The target was the flagellar motor protein MotS, from Bacillaceae, possibly just one domain of it: MQPDQTSIEKKNISPSDTKKQEDQQDQLLKKVNTYIKDNHLKAQMTAKRDERGVVLVLQEAVLFDTGEAKVLKNAETLLHQIAVLLQTIPNDIQVEGHTDSRNISTYRYPSNWELSAARASGVIQYFTSKEKLPSKRFIAVGYADTKPVKDNKTNEHMKENRRVEIVIKKSKTTSSHHHHHH

The starting design was a 71-residue minibinder: MSEELKKELDEFLKAAEKLAETGDFEAFFENGDDVYKKLDREADENNEDYTAEFEALNEAMKNGRELEESR

The two are predicted to dock like this:
């Protein structure tokens, strides 16, 4: 007898719930793009939407010196503006570090893994320590060079791969009580 | 690659060979990091492939780290 089979039943997601989630993601992307436009941030970041949620993309040079993971002083204004946006939404946030394909071995960062992970955690430290965003909202991920957006054949393409992605994760599908957060 | 940067890289690699003798780990790693930043900047500015130079630098830094850990 297998009494546990009834507890493993897979929930079906209704077509109505899927469309509602997609509409929420479209509205979030529009909100984010409007925020970027209104605050004149297009030179510093872009936004996109994919299966993870709404993604903010910032090139390395916006946030860090070459080979470093300490957030630049002059990047704190941008991160503050991002934190203001994040305060207006309840979503969990995943910060991802990405490198180009050149292997790095600096004293502090022996590989692209350490560098990318440290960059993700450095951004989160800014948000939680300086902007007081709740720590429980955040996950840090280091991808090294495993998730390129361009091939690594030119220096320009490698610059595009050296980036931080701030993923505004999809909300869980829940009851209507979540719709009244302001 | 500029002749100055070639010389700096060569001098760094020679210092790596002597690191066990000198024991100047902090100065060694600071110099290695500086050479890394210069290589990265010049590769970008010249749109050139310095893969061999980066590999030599990275190997020397790895070996220096292993040596420091063994003391």
């Amino acid at each position: 007898m297998q009494p546990d089979q009834t507890s493993i039943e897979k929930k079906n997601i209704s077509p109505s719930d899927t469309k509602k989630q997609e509409d929420q993601q479209d509205q979030l992307l529009k909100k984010v793009n409007t925020y970027i436009k209104d605050n004149h941030l297009k030179a510093q970041m872009t936004a996109k939407r994919d299966e993870r949620g709404v993604v903010l993309v910032l090139q390395e040079a916006v946030l860090f010196d070459t080979g470093e993971a300490k957030v630049l002083k002059n990047a704190e204004t941008l991160l503050h503006q991002i934190a203001v946006l994040l305060q207006t939404i309840p979503n969990d946030i995943q910060v991802e570090g990405h490198t180009d394909s050149r292997n790095i071995s600096t004293y502090r960062y022996p590989s692209n893994w350490e560098l990318s992970a440290a960059r993700a955690s450095g951004v989160i430290q800014y948000f939680t320590s300086k902007e007081k965003l709740p720590s429980k909202r955040f996950i840090a991920v280091g991808y090294a060079d495993t998730k390129p957006v361009k091939d690594n054949k030119t220096n320009e393409h490698m610059k595009e791969n050296r980036r931080v992605e701030i993923v505004i994760k999809k909300s869980k599908t829940t009851s209507s009580h979540h719709h009244h957060h302001h | 690659m500029s002749e100055e940067l070639k010389k700096e890289l060569d001098e760094f690699l020679k210092a790596a060979e002597k690191l066990a003798e000198t024991g100047d780990f902090e100065a060694f790693f600071e110099n290695g990091d500086d050479v890394y930043k210069k290589l990265d900047r010049e590769a970008d500015e010249n749109n050139e492939d310095y893969t061999a130079e980066f590999e030599a630098l990275n190997e020397a830094m790895k070996n220096g780290r292993e040596l420091e850990e063994s003391r």

The site on MotS consisted mostly of loops. One stretch ran from Asp65 to Glu68 and another from Arg102 to Tyr107, joined by Pro110, Arg162 and the helical residues Asn155 and Lys159. All structures and binding outcomes described here came from a prediction model, and none was measured. Each step made one substitution in the template, meaning the best design so far.

## Step 1: Arginine 41 to lysine

Changing arginine 41 to lysine, in the binder's second helix, was predicted to be tolerated. The swap preserved the positive charge, and neither version could be placed reliably on MotS. The starting design remained the template.

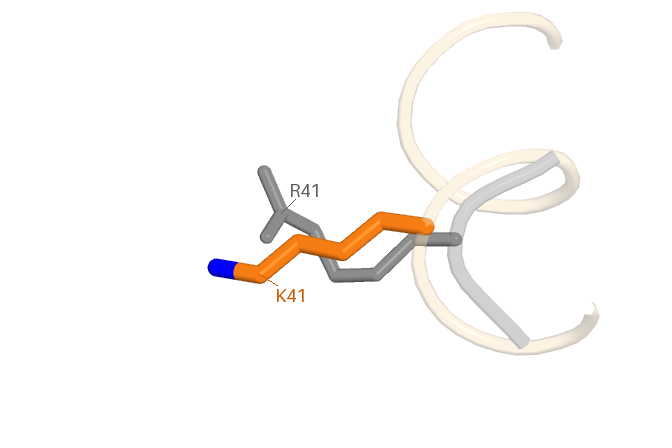
Arginine 41 to lysine, with the old side chain gray and the new one orange; target residues, blue in close-ups, were too distant to draw. The close-ups each come from a single predicted structure, whose polar contacts are dashed; a bond that most other predictions lack is treated as absent in the text.

## Step 2: Asparagine 58 to leucine

In the third helix, asparagine 58 to leucine was computed to be unfavorable and was dropped. A polar amide became a hydrophobic branch, but with no dependable binding position before or after, contacts could not explain the result.

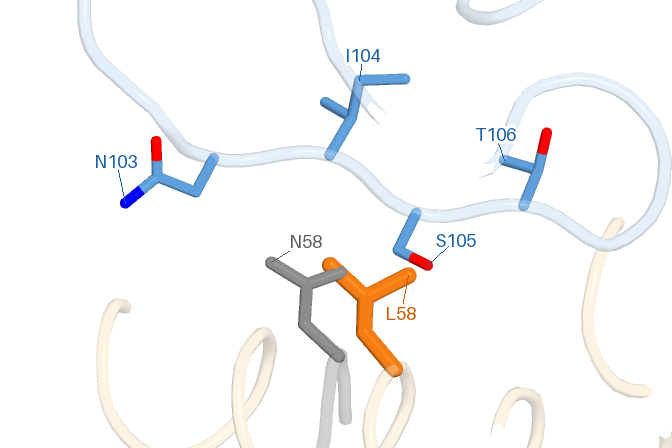
Asparagine 58 to leucine, beside target residues Asn103 through Thr106.

## Step 3: Aspartate 40 to alanine

The modelled interface improved greatly on changing aspartate 40 to alanine, and this design became the template. The binder now took up a defined position on MotS, with Ala40, in the second helix, just grazing the target's Thr66 and Arg102.

So light a contact suggested that the benefit came from removing aspartate, whose charged group is costly to shield from water. Alanine may also have steadied the helix.

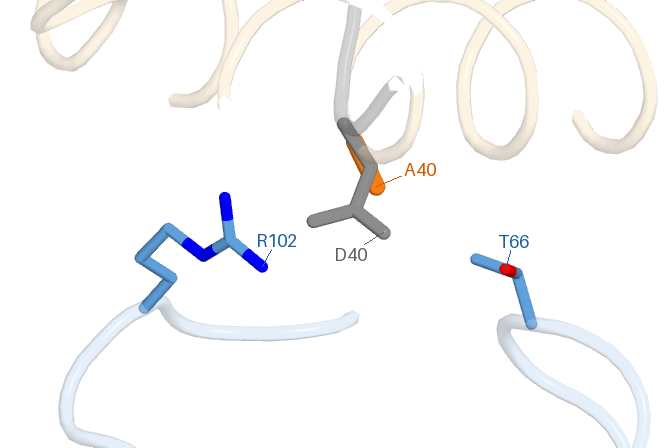
Aspartate 40 to alanine, with target Thr66 and Arg102.

## Step 4: Leucine 57 to tyrosine

Leucine 57 to tyrosine, in the third helix, was expected to leave affinity about the same. Leucine had no consistent contact with MotS, and the longer tyrosine only brushed the target's Ser105 and Thr106, apparently too lightly to matter. The template kept leucine.

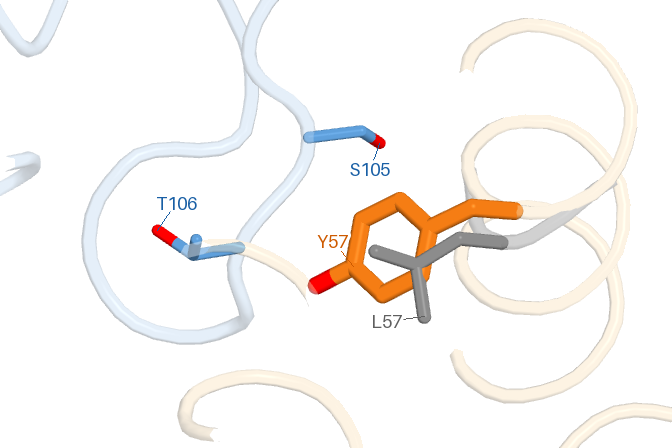
Leucine 57 to tyrosine, near target Ser105 and Thr106.

## Step 5: Aspartate 33 to leucine

With aspartate 33 changed to leucine in the second helix, the binder was predicted to bind more weakly. Aspartate had rested against the target's Thr106 and hydrogen-bonded to the backbone of Tyr107. Leucine kept the Thr106 contact but could not form that bond, and the binder's Tyr36 lost its own contact with Thr106.

Elsewhere, binder Lys37 and Arg41 gained salt bridges to target Asp65, while binder Asn47 traded packing against target Asn155 for a hydrogen bond to its backbone. These gains apparently did not compensate, and aspartate stayed.

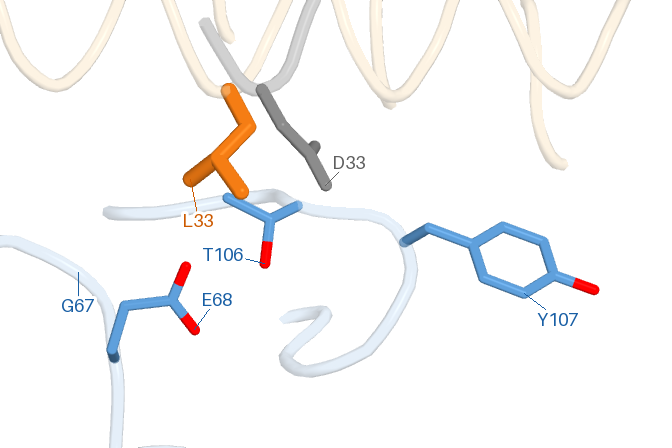
Aspartate 33 to leucine, with target Gly67, Glu68, Thr106 and Tyr107.

## Step 6: Aspartate 44 to glutamine

Aspartate 44 to glutamine was predicted to be severely damaging and was discarded. From the second helix, aspartate had formed salt bridges with the target's Arg102 and Arg162 and lain against Lys159. With neutral glutamine, the binder no longer had a reliable position on MotS. A negative charge facing this basic cluster therefore seemed to anchor the complex.

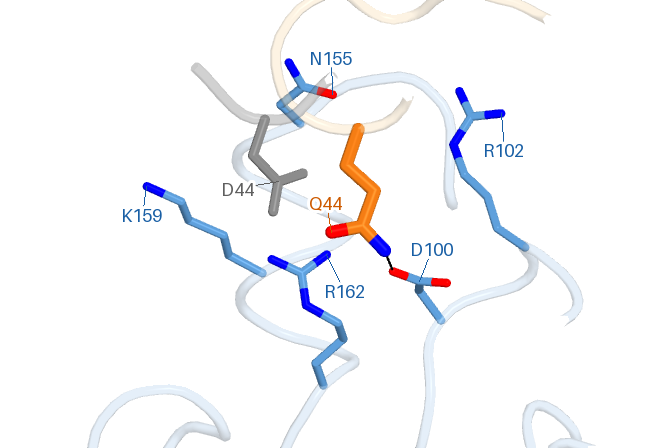
Aspartate 44 to glutamine, with target residues including Arg102, Lys159 and Arg162.

## Step 7: Arginine 65 to tyrosine

The modelled interface deteriorated sharply when arginine 65, in the third helix, was changed to tyrosine. Arginine had hydrogen-bonded to the backbone of target Thr106 and Tyr107 while leaning against Tyr107 and Pro110. The tyrosine variant could not be placed with confidence. A rigid ring probably could not reproduce arginine's flexible reach and multiple hydrogen bond donors, and the template was unchanged.

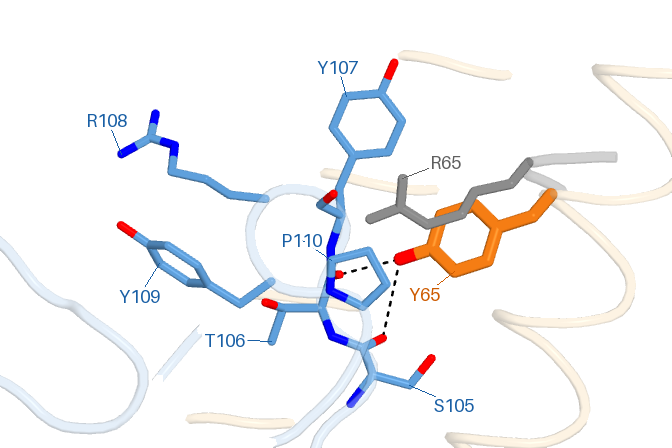
Arginine 65 to tyrosine, alongside target residues Ser105 through Pro110.

## Step 8: Alanine 40 to lysine

Alanine 40 to lysine was expected to reduce affinity greatly, so alanine stayed. Lysine made fuller contact with the target's Thr66 and Arg102 and formed a salt bridge with Glu60, but it also brought positive charge close to Arg102 and Arg162. The binder's Asp44 lost its contact with target Lys159.

Repulsion likely outweighed the new interactions. Since aspartate had also fared poorly here, the position appeared to suit a small, uncharged side chain.

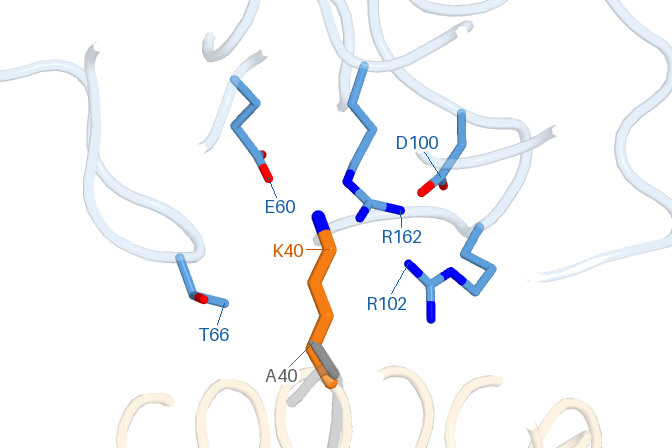
Alanine 40 to lysine, among target Glu60, Thr66, Asp100, Arg102 and Arg162.

## Step 9: Phenylalanine 29 to glutamine

In the second helix, phenylalanine 29 to glutamine was computed to be unfavorable and was not kept. Both side chains sat against the target's Tyr107, so no lost partner explained the difference. An aromatic ring plausibly offered that tyrosine a better surface than a flexible, polar amide did.

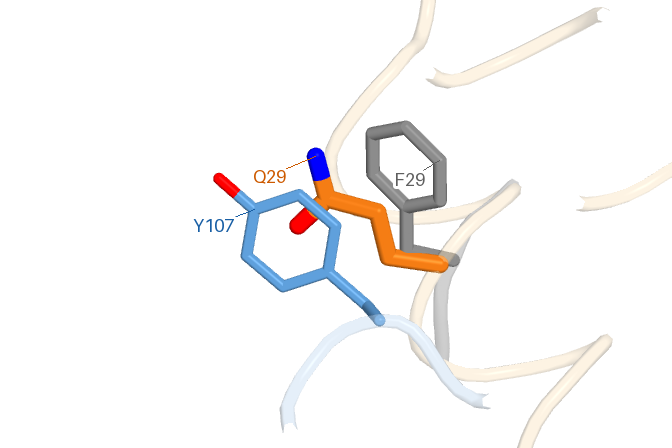
Phenylalanine 29 to glutamine, next to target Tyr107.

## Step 10: Asparagine 58 to glutamate

Asparagine 58 to glutamate was predicted to be tolerated, leaving the template as it was. Asparagine had hydrogen-bonded to the backbone of target Asn103 and touched Ser105. Glutamate lay against both residues and formed its own hydrogen bond with Asn103, apparently an even trade between polar arrangements.

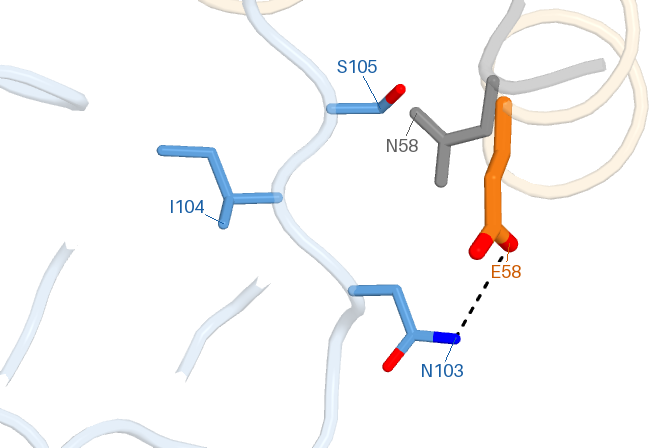
Asparagine 58 to glutamate, with target Asn103, Ile104 and Ser105.

## Step 11: Asparagine 58 to alanine

Changing asparagine 58 to alanine gave a design predicted to bind more tightly, which became the template. Alanine gave up the hydrogen bond to the target's Asn103 and only skimmed Asn103 and Ser105. Farther away, binder Asn47 exchanged its packing against target Asn155 for a hydrogen bond to that residue's backbone, and the backbone of binder Glu48 also bonded to Asn155.

A small, helix-favoring residue may have let the binder settle differently, since the local contacts alone did not explain the gain.

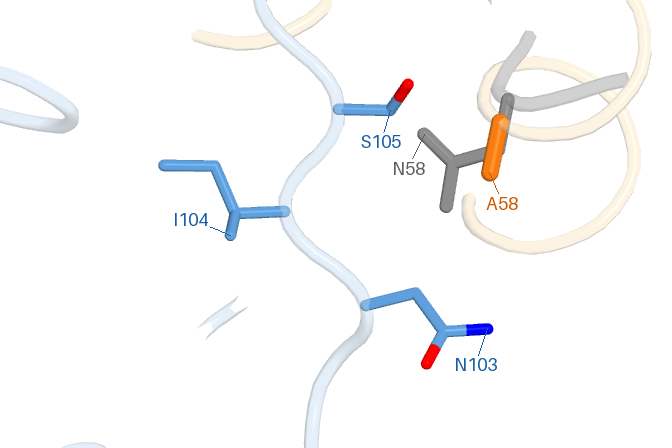
Asparagine 58 to alanine, with target Asn103, Ile104 and Ser105.

## Step 12: Phenylalanine 54 to leucine

Phenylalanine 54 to leucine, in the third helix, was predicted to be advantageous and was carried forward. Both residues pressed against the target's Arg102, and binder Asn47 lost its hydrogen bond to the backbone of target Asn155. The contacts thus offered no clear explanation, although the smaller leucine may have fitted better along the arginine's hydrocarbon stem.

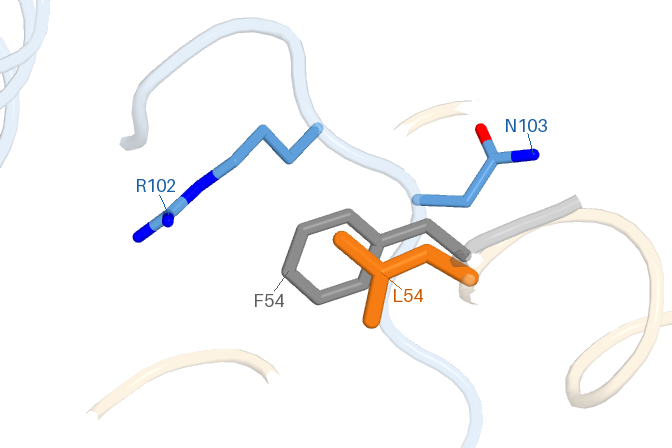
Phenylalanine 54 to leucine, beside target Arg102 and Asn103.

## Step 13: Leucine 54 to histidine

Leucine 54 to histidine was computed to be strongly unfavorable, and leucine was retained. Where leucine had nestled against target Arg102, histidine made only glancing contact with Arg102 and Asn103. Both leucine and phenylalanine had fared better than this polar ring, suggesting a need for hydrophobic packing here.

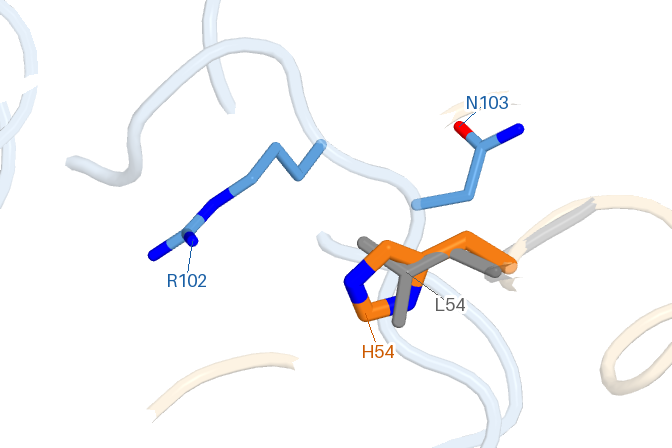
Leucine 54 to histidine, beside target Arg102 and Asn103.

## Step 14: Arginine 41 to lysine

Tried on the current template, arginine 41 to lysine was again predicted to be tolerated, and was not adopted. Arginine had rested on the target's Thr66, which lysine scarcely reached. Close contact at this spot seemed to contribute little.

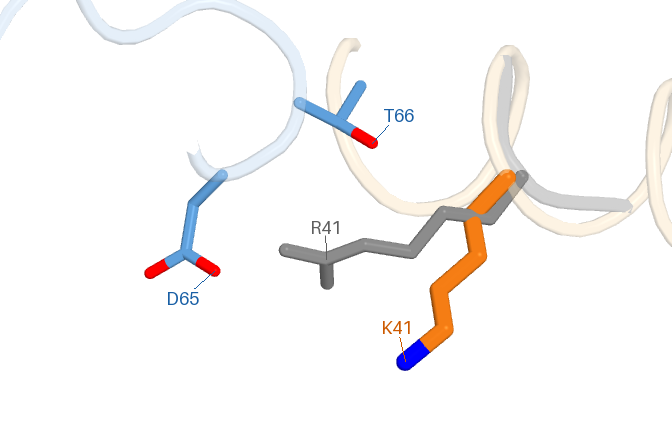
Arginine 41 to lysine, near target Asp65 and Thr66.

## Step 15: Phenylalanine 29 to tryptophan

Expected affinity held about level on changing phenylalanine 29 to tryptophan, so phenylalanine stayed. The larger ring still lay against target Tyr107, but binder Arg65 lost its packing with that tyrosine and binder Glu68 lost its hydrogen bond to it. Any benefit from extra aromatic surface may have been offset by these losses.

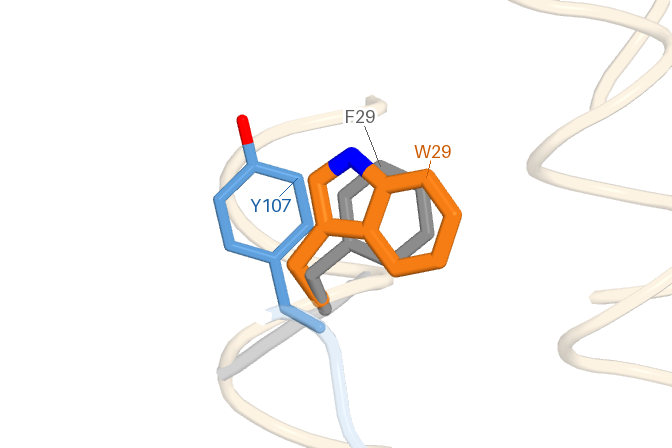
Phenylalanine 29 to tryptophan, next to target Tyr107.

## What MotS wanted from a binder

The best design combined aspartate 40 to alanine, asparagine 58 to alanine and phenylalanine 54 to leucine. It had a confidently modelled interface and was predicted to bind far more tightly than the starting design.

Its sequence was: MSEELKKELDEFLKAAEKLAETGDFEAFFENGDDVYKKLAREADENNEDYTAELEALAEAMKNGRELEESR

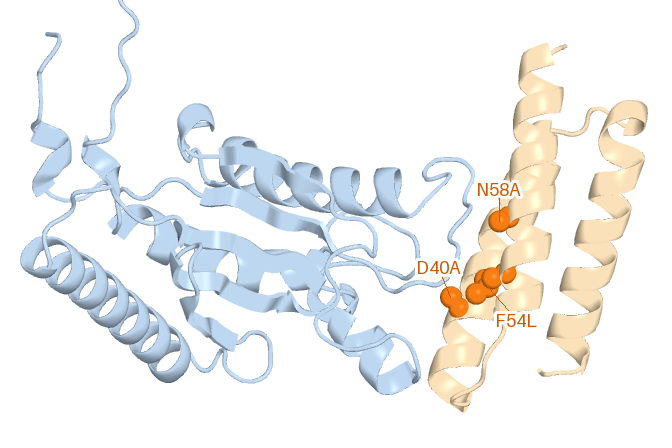
The final complex, with MotS in pale blue, the binder in pale orange and the substituted side chains as orange spheres.

At the target's basic cluster, the predictions favored a negative charge at binder position 44, where aspartate paired with Arg102 and Arg162. Nearby on the binder, they favored small, neutral alanine at 40 and 58 and a hydrophobic residue at 54, with leucine the best of those tried.

Along the target's Thr106 and Tyr107, they favored an aromatic ring at binder position 29 and side chains able to hydrogen-bond to the loop's backbone, as Asp33 and Arg65 did. Binder Tyr36, Met61 and Glu68 also met this loop, binder Lys37 paired with target Glu68, and binder Ala43, Asn47 and Glu48 hydrogen-bonded to target Asn155, though none of these was tested by substitution.

Binder positions 41 and 57 tolerated the substitutions tried. The predictions argued against either charge at 40, polar replacements at 29 or 54, a neutral residue at 44, and giving up the hydrogen bonds from 33 and 65 to the target's backbone.